Interviewer: The target is a SLAP domain-containing protein from Bacillales: MQKLQYEPAWDKAISAQDRLLIEQVFQQTKEQDKRISCCLIRTAINHKQQKLIITLIHNRTDQQLKFRNTEISIITETEKITQNFTIDALQIPPFCSMPWTFIFDESIDFQFTEIKQIDIEI

The starting antibody Fv, numbered sequentially along each chain, is: VH: QVQLQQSGPRLVRPSQTLSLTCAISGDSVSIRGAEYSWIRQSPSRGLEWLGRTLRLIGWINDYAVSVKSRITVNPDTSRNQFTLQLNSVTPEDTALYYCARTVHEDDEDEDDDVEYWGQGTLVTVSS VL: QSALTQPASVSGSPGQSITISCTGTSSDIGKYDLVNWYQQHPDKAPKVLLYEVNKRASGVSSRFSGSKSGNTASLTISGLQAEDQADYHCSSYTTNDEWVFGGGTKLTVL

Backbone model:
């Protein structure tokens, strides 16, 4: 059975609003056929004006999921934006879903509401 | 007790930058789970949420679509305050500006409000 | 035009119950359980009454309750009292990662 978990620093920092949003997306997306998937929760910007994509990552496999030079793609109606990430703090146990924020270095001027899909290349 | 004190009223000329400050007493601006927002109110458009800053792992921002090309909200932890900057103002930015602090926690130890608002600052944009 | 639709005014007599509606779309009220209600007396800042659709803020009377169905949220005030006379605003989180407000409802207690 798929379980929702938080990385410890996330669990201590997250607002009640974001916890509610994450729980709703988890309930809506936890049971799907794709073994590893990434769902959009919402977007934000930081003080450096970098674009933040707040996601829920589903690991529906029996193996721990690690992020070492892992390609994340943001797919819109017109573009595919790709960036590689190495995130030592993010290790997703078997059959667990965890939220995570990806910070994209590119200064691409698109609306976050245009995001159709987020792909993880394992 | 948390209190929010805004910097006073402002007259700002069109095309200039509107800058407001919200000082926080009774708590640290760095409290986890807290959100710091700016909202304005005008007779023609009612209440408008402009944006917020909040701390997750680092500080992040959310801005209203209508102003996101012109707005910046910044925490200032050394002065225990947060600020609004709205660039390239027009007379349509004339409004009563409020700051607010929101925390939605299930805390049974204290009868604190989930949201505190500043007193409001009337800002007029005109030549 | 406000993003969320509220009636411009409602009225009631002391002791009665009234309901104020707030109608949005499937991209806001219909999407998330993130709806707030605010009370605003003249020349005062708004004060939050309810958040997350139906949770009461600290110190708010149980006479105030909230609900939603589809794209419409509702604030109900039971046992109406003279001090309830105020403006009432709703707000909702949206798929544009922003909050939006309704146009406000003036409640008259007669």
């Amino acid at each position: 059975m798929q379980k929702l978990q938080y990385e410890p620093a996330w669990d201590k920092a997250i607002s009640a609003q974001d916890r509610l949003l994450i729980e709703q997306v988890f309930q809506q997306t936890k049971e799907q056929d794709k073994r590893i998937s990434c769902c959009l929760i919402r977007t934000a910007i930081n003080h450096k004006q970098q674009k933040l994509i707040i996601t829920l990552i589903h690991n529906r496999t029996d193996q721990q999921l690690k992020f070492r030079n892992t390609e994340i793609s943001i797919i819109t109606e017109t573009e595919k934006i790709t960036q590689n990430f190495t995130i030592d703090a993010l290790q997703i146990p078997p059959f667990c879903s965890m939220p995570w924020t990806f910070i994209f270095d590119e200064s691409i001027d698109f609306q976050f509401t245009e995001i159709k899909q987020i792909d993880i290349e394992i | 007790q948390v209190q929010l004190q805004q910097s006073g009223p402002r007259l700002v000329r069109p095309s200039q930058t509107l800058s407001l400050t919200c000082a926080i007493s009774g708590d640290s601006v760095s409290i986890r789970g807290a959100e710091y927002s700016w909202i304005r109110q005008s007779p023609s458009r009612g209440l408008e949420w402009l944006g917020r800053t909040l701390r997750l792992i680092g500080w992040i921002n959310d801005y209203a679509v209508s102003v996101k090309s012109r707005i910046t909200v910044n925490p200032d932890t050394s002065r225990n305050q947060f600020t609004l900057q709205l660039n390239s103002v027009t007379p349509e930015d004339t409004a009563l500006y409020y700051c607010a602090r929101t925390v939605h926690e299930d805390d049974e130890d204290e009868d604190d409000d989930v949201e505190y608002w500043g007193q409001g600052t009337l800002v007029t944009v005109s030549s | 035009q406000s993003a969320l639709t509220q009636p411009a005014s409602v009225s009631g007599s002391p002791g009665q119950s009234i309901t104020i509606s707030c109608t949005g779309t499937s991209s806001d009220i219909g999407k998330y359980d993130l709806v707030n209600w605010y009370q605003q007396h003249p020349d005062k800042a708004p004060k939050v009454l309810l958040y997350e659709v139906n949770k009461r803020a600290s110190g708010v009377s149980s006479r105030f309750s909230g609900s939603k169905s589809g794209n419409t949220a509702s604030l109900t005030i039971s046992g109406l009292q003279a001090e309830d006379q105020a403006d009432y605003h709703c707000s909702s989180y949206t798929t544009n990662d922003e909050w939006v407000f309704g146009g406000g409802t003036k409640l008259t207690v007669l």

Designer: All structures and binding effects here are computed, and none has been checked by experiment.

Interviewer: What does heavy-chain R32→A/I57→Y do?

Designer: R32 in CDR-H1 rests on target A13, and I57 in CDR-H2 on target W10. Predicted affinity increases greatly, making this the current lead. A32 only grazes target A13, while Y57 hydrogen-bonds to target E7 and lies against A9 and W100. Its ring and hydroxyl plausibly suit that patch, though either mutation could contribute.

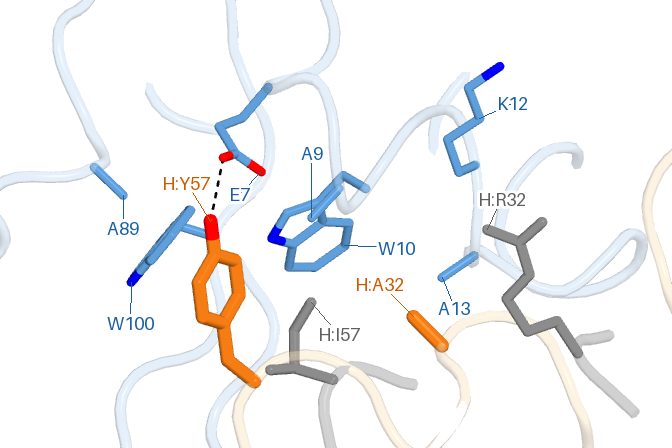
Heavy-chain R32→A/I57→Y near target E7, W10, A13 and W100, with old side chains gray, new ones orange and target residues blue. Here and below, any dashes link polar atoms that lie close in one sampled model; the description keeps to bonds found in a majority of the models.

Interviewer: And heavy-chain G58→T?

Designer: This CDR-H2 glycine has no stable target contact. The variant scores above the current lead and replaces it. Threonine hydrogen-bonds to target N46 and meets L52 and I103, apparently matching a partly polar, partly hydrophobic site.

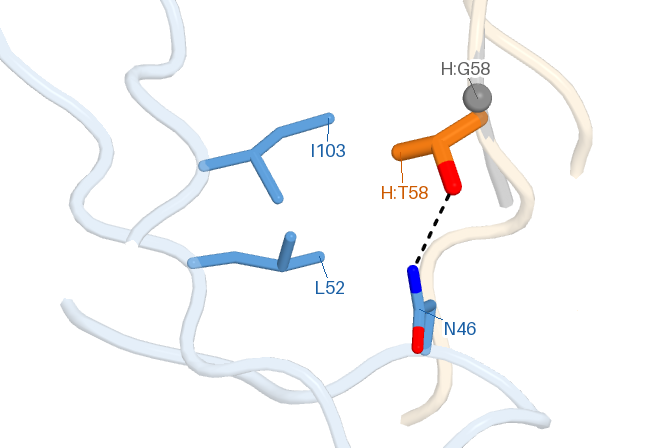
Heavy-chain G58→T with target N46, L52 and I103.

Interviewer: What about heavy-chain Y36→W/light-chain D97→Q?

Designer: Y36 makes no lasting target contact, and D97 in CDR-L3 brushes target R42. The calculation favors the pair, so both carry forward. Their contacts stay the same, and heavy-chain R52 loses a salt bridge to target D18, leaving the gain unexplained.

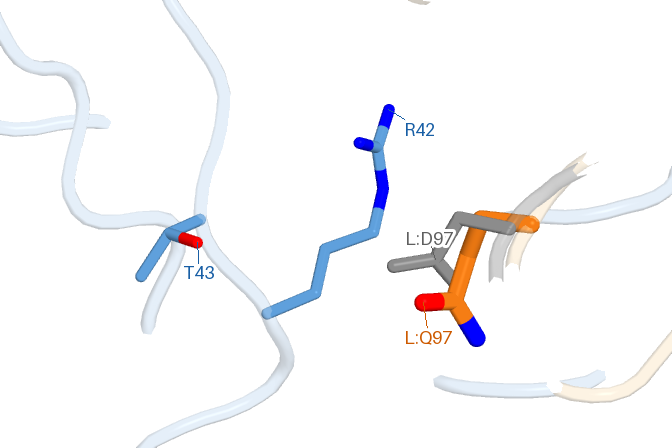
Light-chain D97→Q beside target R42 and T43.

Interviewer: How does heavy-chain G33→D/light-chain L34→N fare?

Designer: G33 skims target K12 and A13, while L34 in CDR-L1 sits against target Q17 and L20. The variant comes out behind in the prediction and is dropped. N34 loses L20, and heavy-chain H104 loses its hydrogen bond to target I14. Reduced hydrophobic contact may matter, as may D33, which still skims K12.

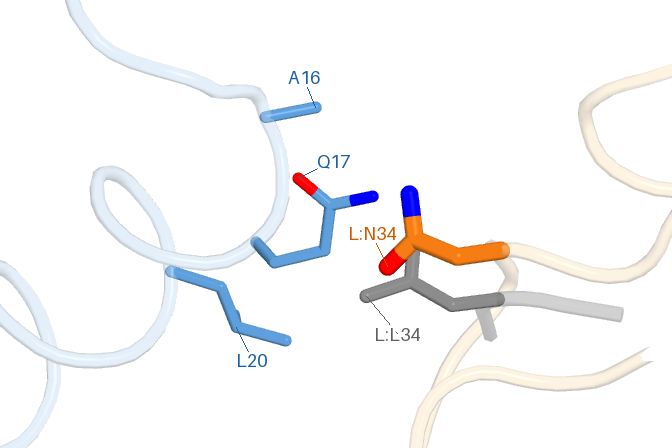
Light-chain L34→N with target A16, Q17 and L20.

Interviewer: What happens with heavy-chain N61→Y?

Designer: N61 in CDR-H2 pairs its backbone with target I45 and touches N46. Predicted affinity decreases, so asparagine stays. Tyrosine keeps those contacts and adds target H47, but heavy-chain L56 and Y57 lose packing against target A9 and E7, respectively. The ring may displace the loop.

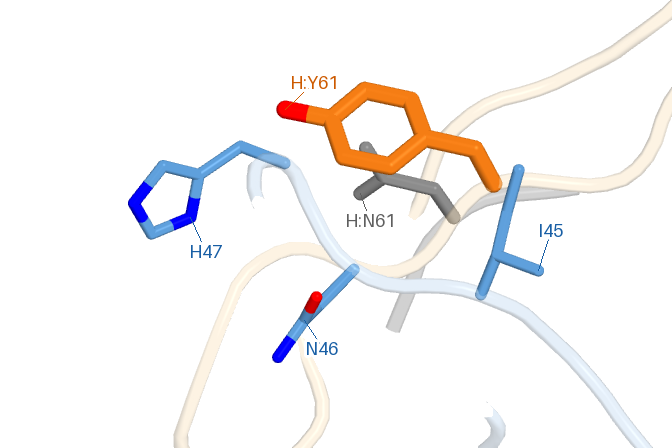
Heavy-chain N61→Y beside target I45, N46 and H47.

Interviewer: And heavy-chain Y57→V/light-chain L34→Q?

Designer: Y57 engages target E7, A9 and W100, and L34 covers target Q17 and L20. The calculation disfavors this pair, and neither is kept. Q34 hydrogen-bonds to Q17 but loses L20, valine hardly reaches its patch, and heavy-chain T58 loses its bond to target N46. Poorer packing at either site could be responsible.

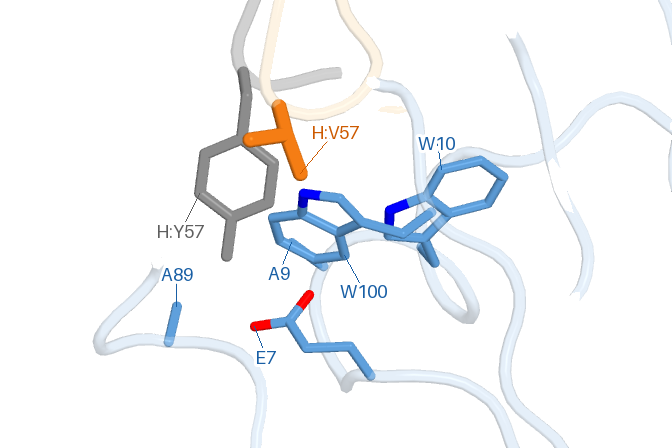
Heavy-chain Y57→V near target E7, A9, W10 and W100.

Interviewer: What of heavy-chain R55→I/light-chain Y93→L?

Designer: R55 in CDR-H2 lightly touches target A13, and Y93 in CDR-L3 leans on target Q17. The variant scores far below the current lead and is discarded. No reliable binding arrangement emerges, so contacts cannot explain why.

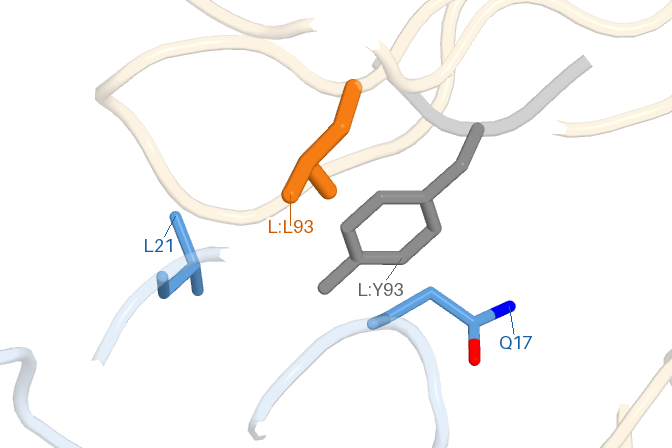
Light-chain Y93→L with target Q17 and L21.

Interviewer: How about heavy-chain A32→F/N61→F?

Designer: In the current lead, A32 contacts target K12, and N61 contacts target I45 and N46. This pair is predicted to weaken binding sharply and is dropped. F32 shifts to target A13 and F61 adds H47, while heavy-chain L56 and Y57 lose packing. That echoes N61→Y, suggesting rings fit poorly there, although F32 may share the blame.

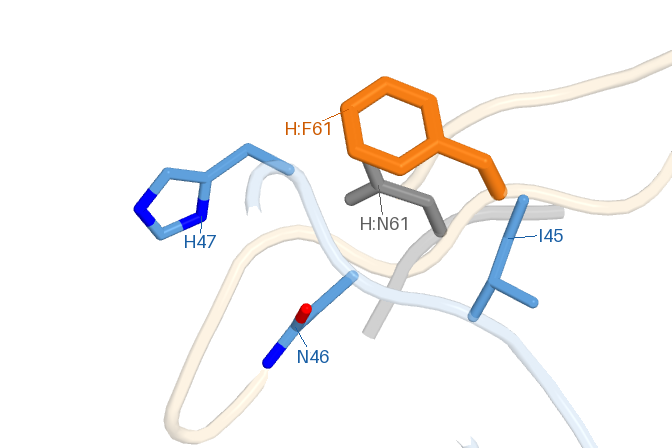
Heavy-chain N61→F beside target I45, N46 and H47.

Interviewer: And heavy-chain A32→L alone?

Designer: Compared with alanine against target K12, predicted affinity is about the same, so A32 remains. Leucine also reaches target A9 and A13, but extra packing here seems to add little.

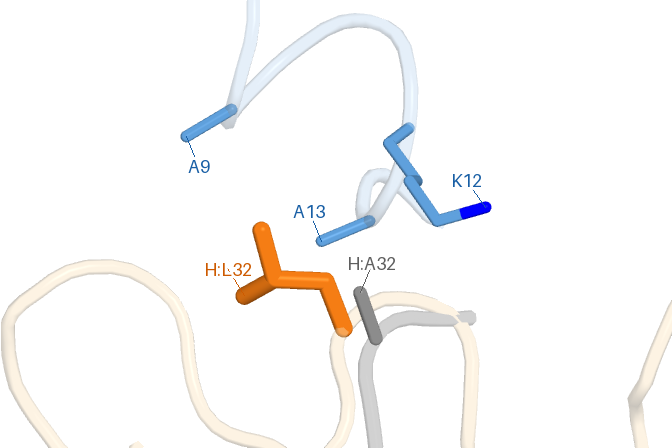
Heavy-chain A32→L with target A9, K12 and A13.

Interviewer: What does heavy-chain E35→H change?

Designer: E35 in CDR-H1 just brushes target S15 and Q17. The variant comes out far behind in the prediction, so glutamate stays. Histidine additionally grazes target D18, while heavy-chain L56 loses target A9 and A13, and heavy-chain P75 loses target H47. The damage may be indirect, through a shifted interface.

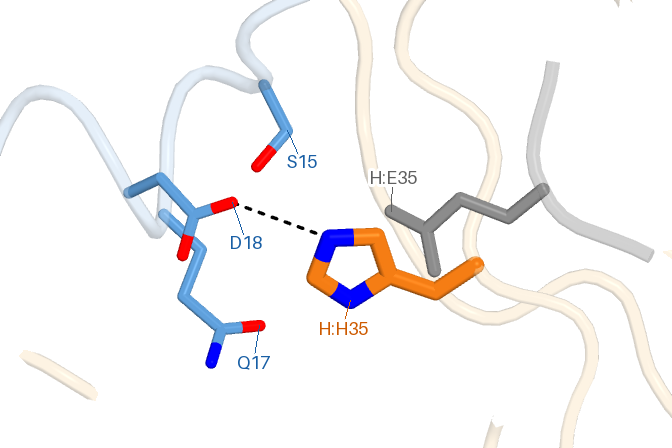
Heavy-chain E35→H near target S15, Q17 and D18.

Interviewer: What about heavy-chain W59→S/E105→D?

Designer: W59 in CDR-H2 lies against target H47, and E105 in CDR-H3 forms a salt bridge with target R19. The calculation strongly disfavors the pair, and it is set aside. The antibody sits differently, with S59 barely reaching target Q28 and D105 grazing target R42. Shortening both side chains may remove supports for the original arrangement.

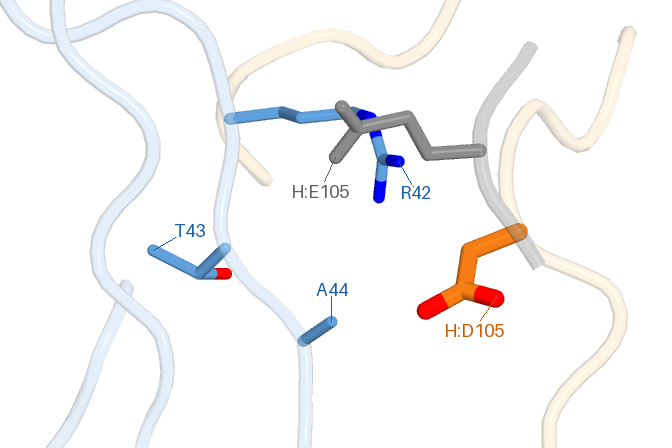
Heavy-chain E105→D near target R42, T43 and A44, with the old binder overlaid on the new pose.

Interviewer: How does heavy-chain R52→K do?

Designer: R52 in CDR-H2 sits near target R42, another positive charge. The prediction is essentially level, and arginine stays. Heavy-chain E35 gains a hydrogen bond to target Q17, but lysine presumably preserves any repulsion from R42.

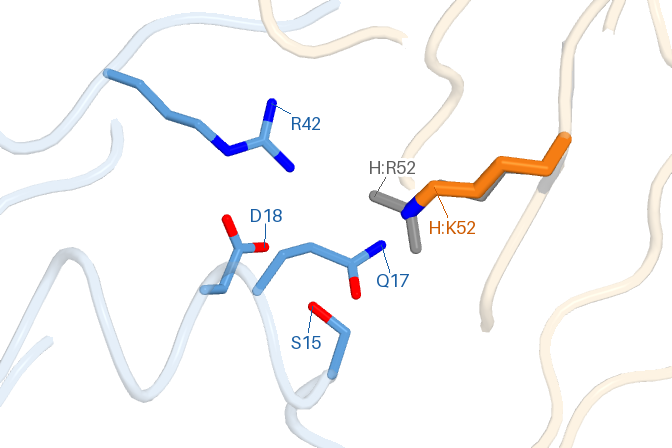
Heavy-chain R52→K with target Q17, D18 and R42.

Interviewer: And heavy-chain L56→I?

Designer: L56 in CDR-H2 nestles against A9, W10 and A13 on a target helix. The variant roughly ties with the current lead and is not adopted. Isoleucine trades target A9 for I14. Heavy-chain R52 regains its bridge to target D18, while heavy-chain T58 loses target N46 and L52, so the changes may cancel.

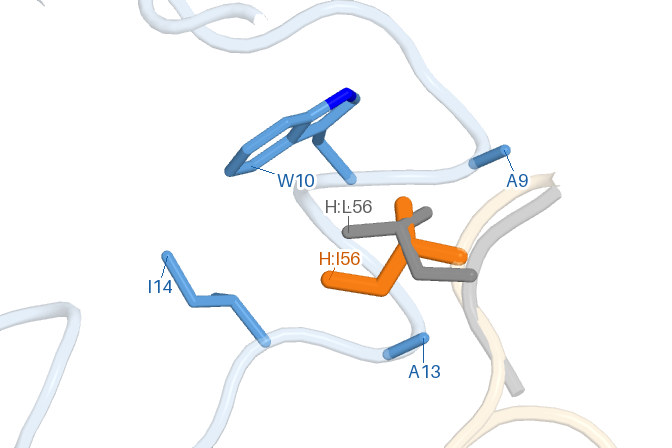
Heavy-chain L56→I against target A9, W10, A13 and I14.

Interviewer: What comes of heavy-chain R52→K/light-chain E52→R?

Designer: The arginine neighbors target R42, and the CDR-L2 glutamate grazes target A16. Predicted affinity hardly moves, so neither mutation is kept. Lysine brushes target Q17 and the new arginine finds no steady partner. Any relief of repulsion may be offset by heavy-chain H104 losing its bond to target I14.

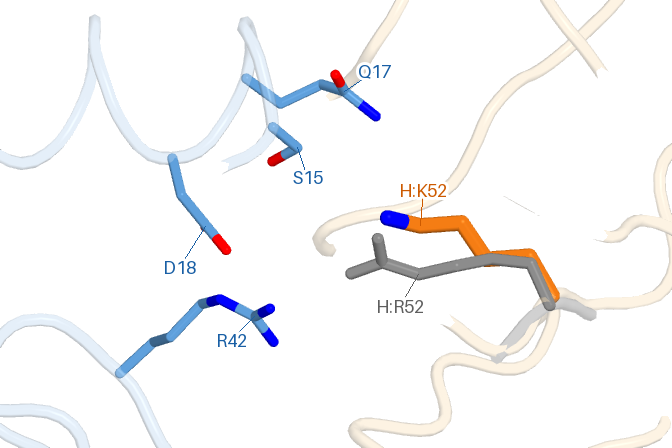
Heavy-chain R52→K near target S15, Q17, D18 and R42.

Interviewer: And heavy-chain I60→L/H104→F?

Designer: I60 in CDR-H2 touches target L52, while H104 in CDR-H3 hydrogen-bonds to the backbone of target A13 and I14. The variant scores below the current lead and is dropped. L60 keeps its contact, but F104 has no stable one. Phenylalanine's ring cannot make histidine's hydrogen bonds, a likely cause, though the mutations are not separated.

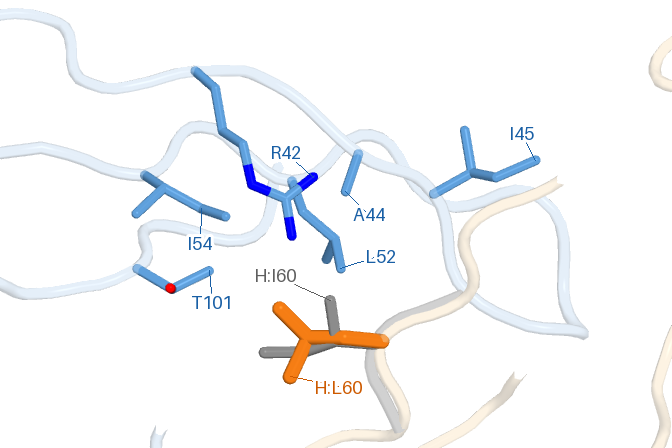
Heavy-chain I60→L among target A44, I45, L52 and T101.

Interviewer: Which design is best overall?

Designer: The one combining heavy-chain R32→A/Y36→W/I57→Y/G58→T with light-chain D97→Q, predicted to bind far better than the start: VH: QVQLQQSGPRLVRPSQTLSLTCAISGDSVSIAGAEWSWIRQSPSRGLEWLGRTLRLYTWINDYAVSVKSRITVNPDTSRNQFTLQLNSVTPEDTALYYCARTVHEDDEDEDDDVEYWGQGTLVTVSS VL: QSALTQPASVSGSPGQSITISCTGTSSDIGKYDLVNWYQQHPDKAPKVLLYEVNKRASGVSSRFSGSKSGNTASLTISGLQAEDQADYHCSSYTTNQEWVFGGGTKLTVL

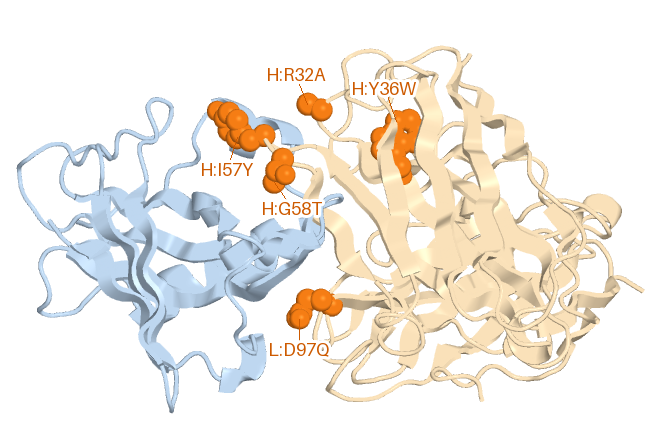
The whole final complex, with the target pale blue, the binder pale orange and side chains that differ from the start as orange spheres.

Interviewer: What does this target want from a binder?

Designer: The predictions favor an interface centered on heavy-chain CDR-H2: an aliphatic residue at 56, tyrosine at 57 reaching target E7 and W100, and threonine at 58 bonding to target N46. Only that threonine's benefit is isolated. Heavy-chain W59 and I60 add packing, compact N61 pairs with the backbone of target I45, and nearby heavy-chain D62 meets target R42.

Around this, the favored design keeps heavy-chain H104 for hydrogen bonds to the target backbone, heavy-chain E105 opposite target R19, and light-chain L34, Y93 and W99 against target Q17.

The calculations argue against aromatic rings at heavy-chain 61, histidine at heavy-chain 35 and, from paired mutations only, polar replacements for light-chain L34. They suggest that a new contact is worth little if it unsettles those already present.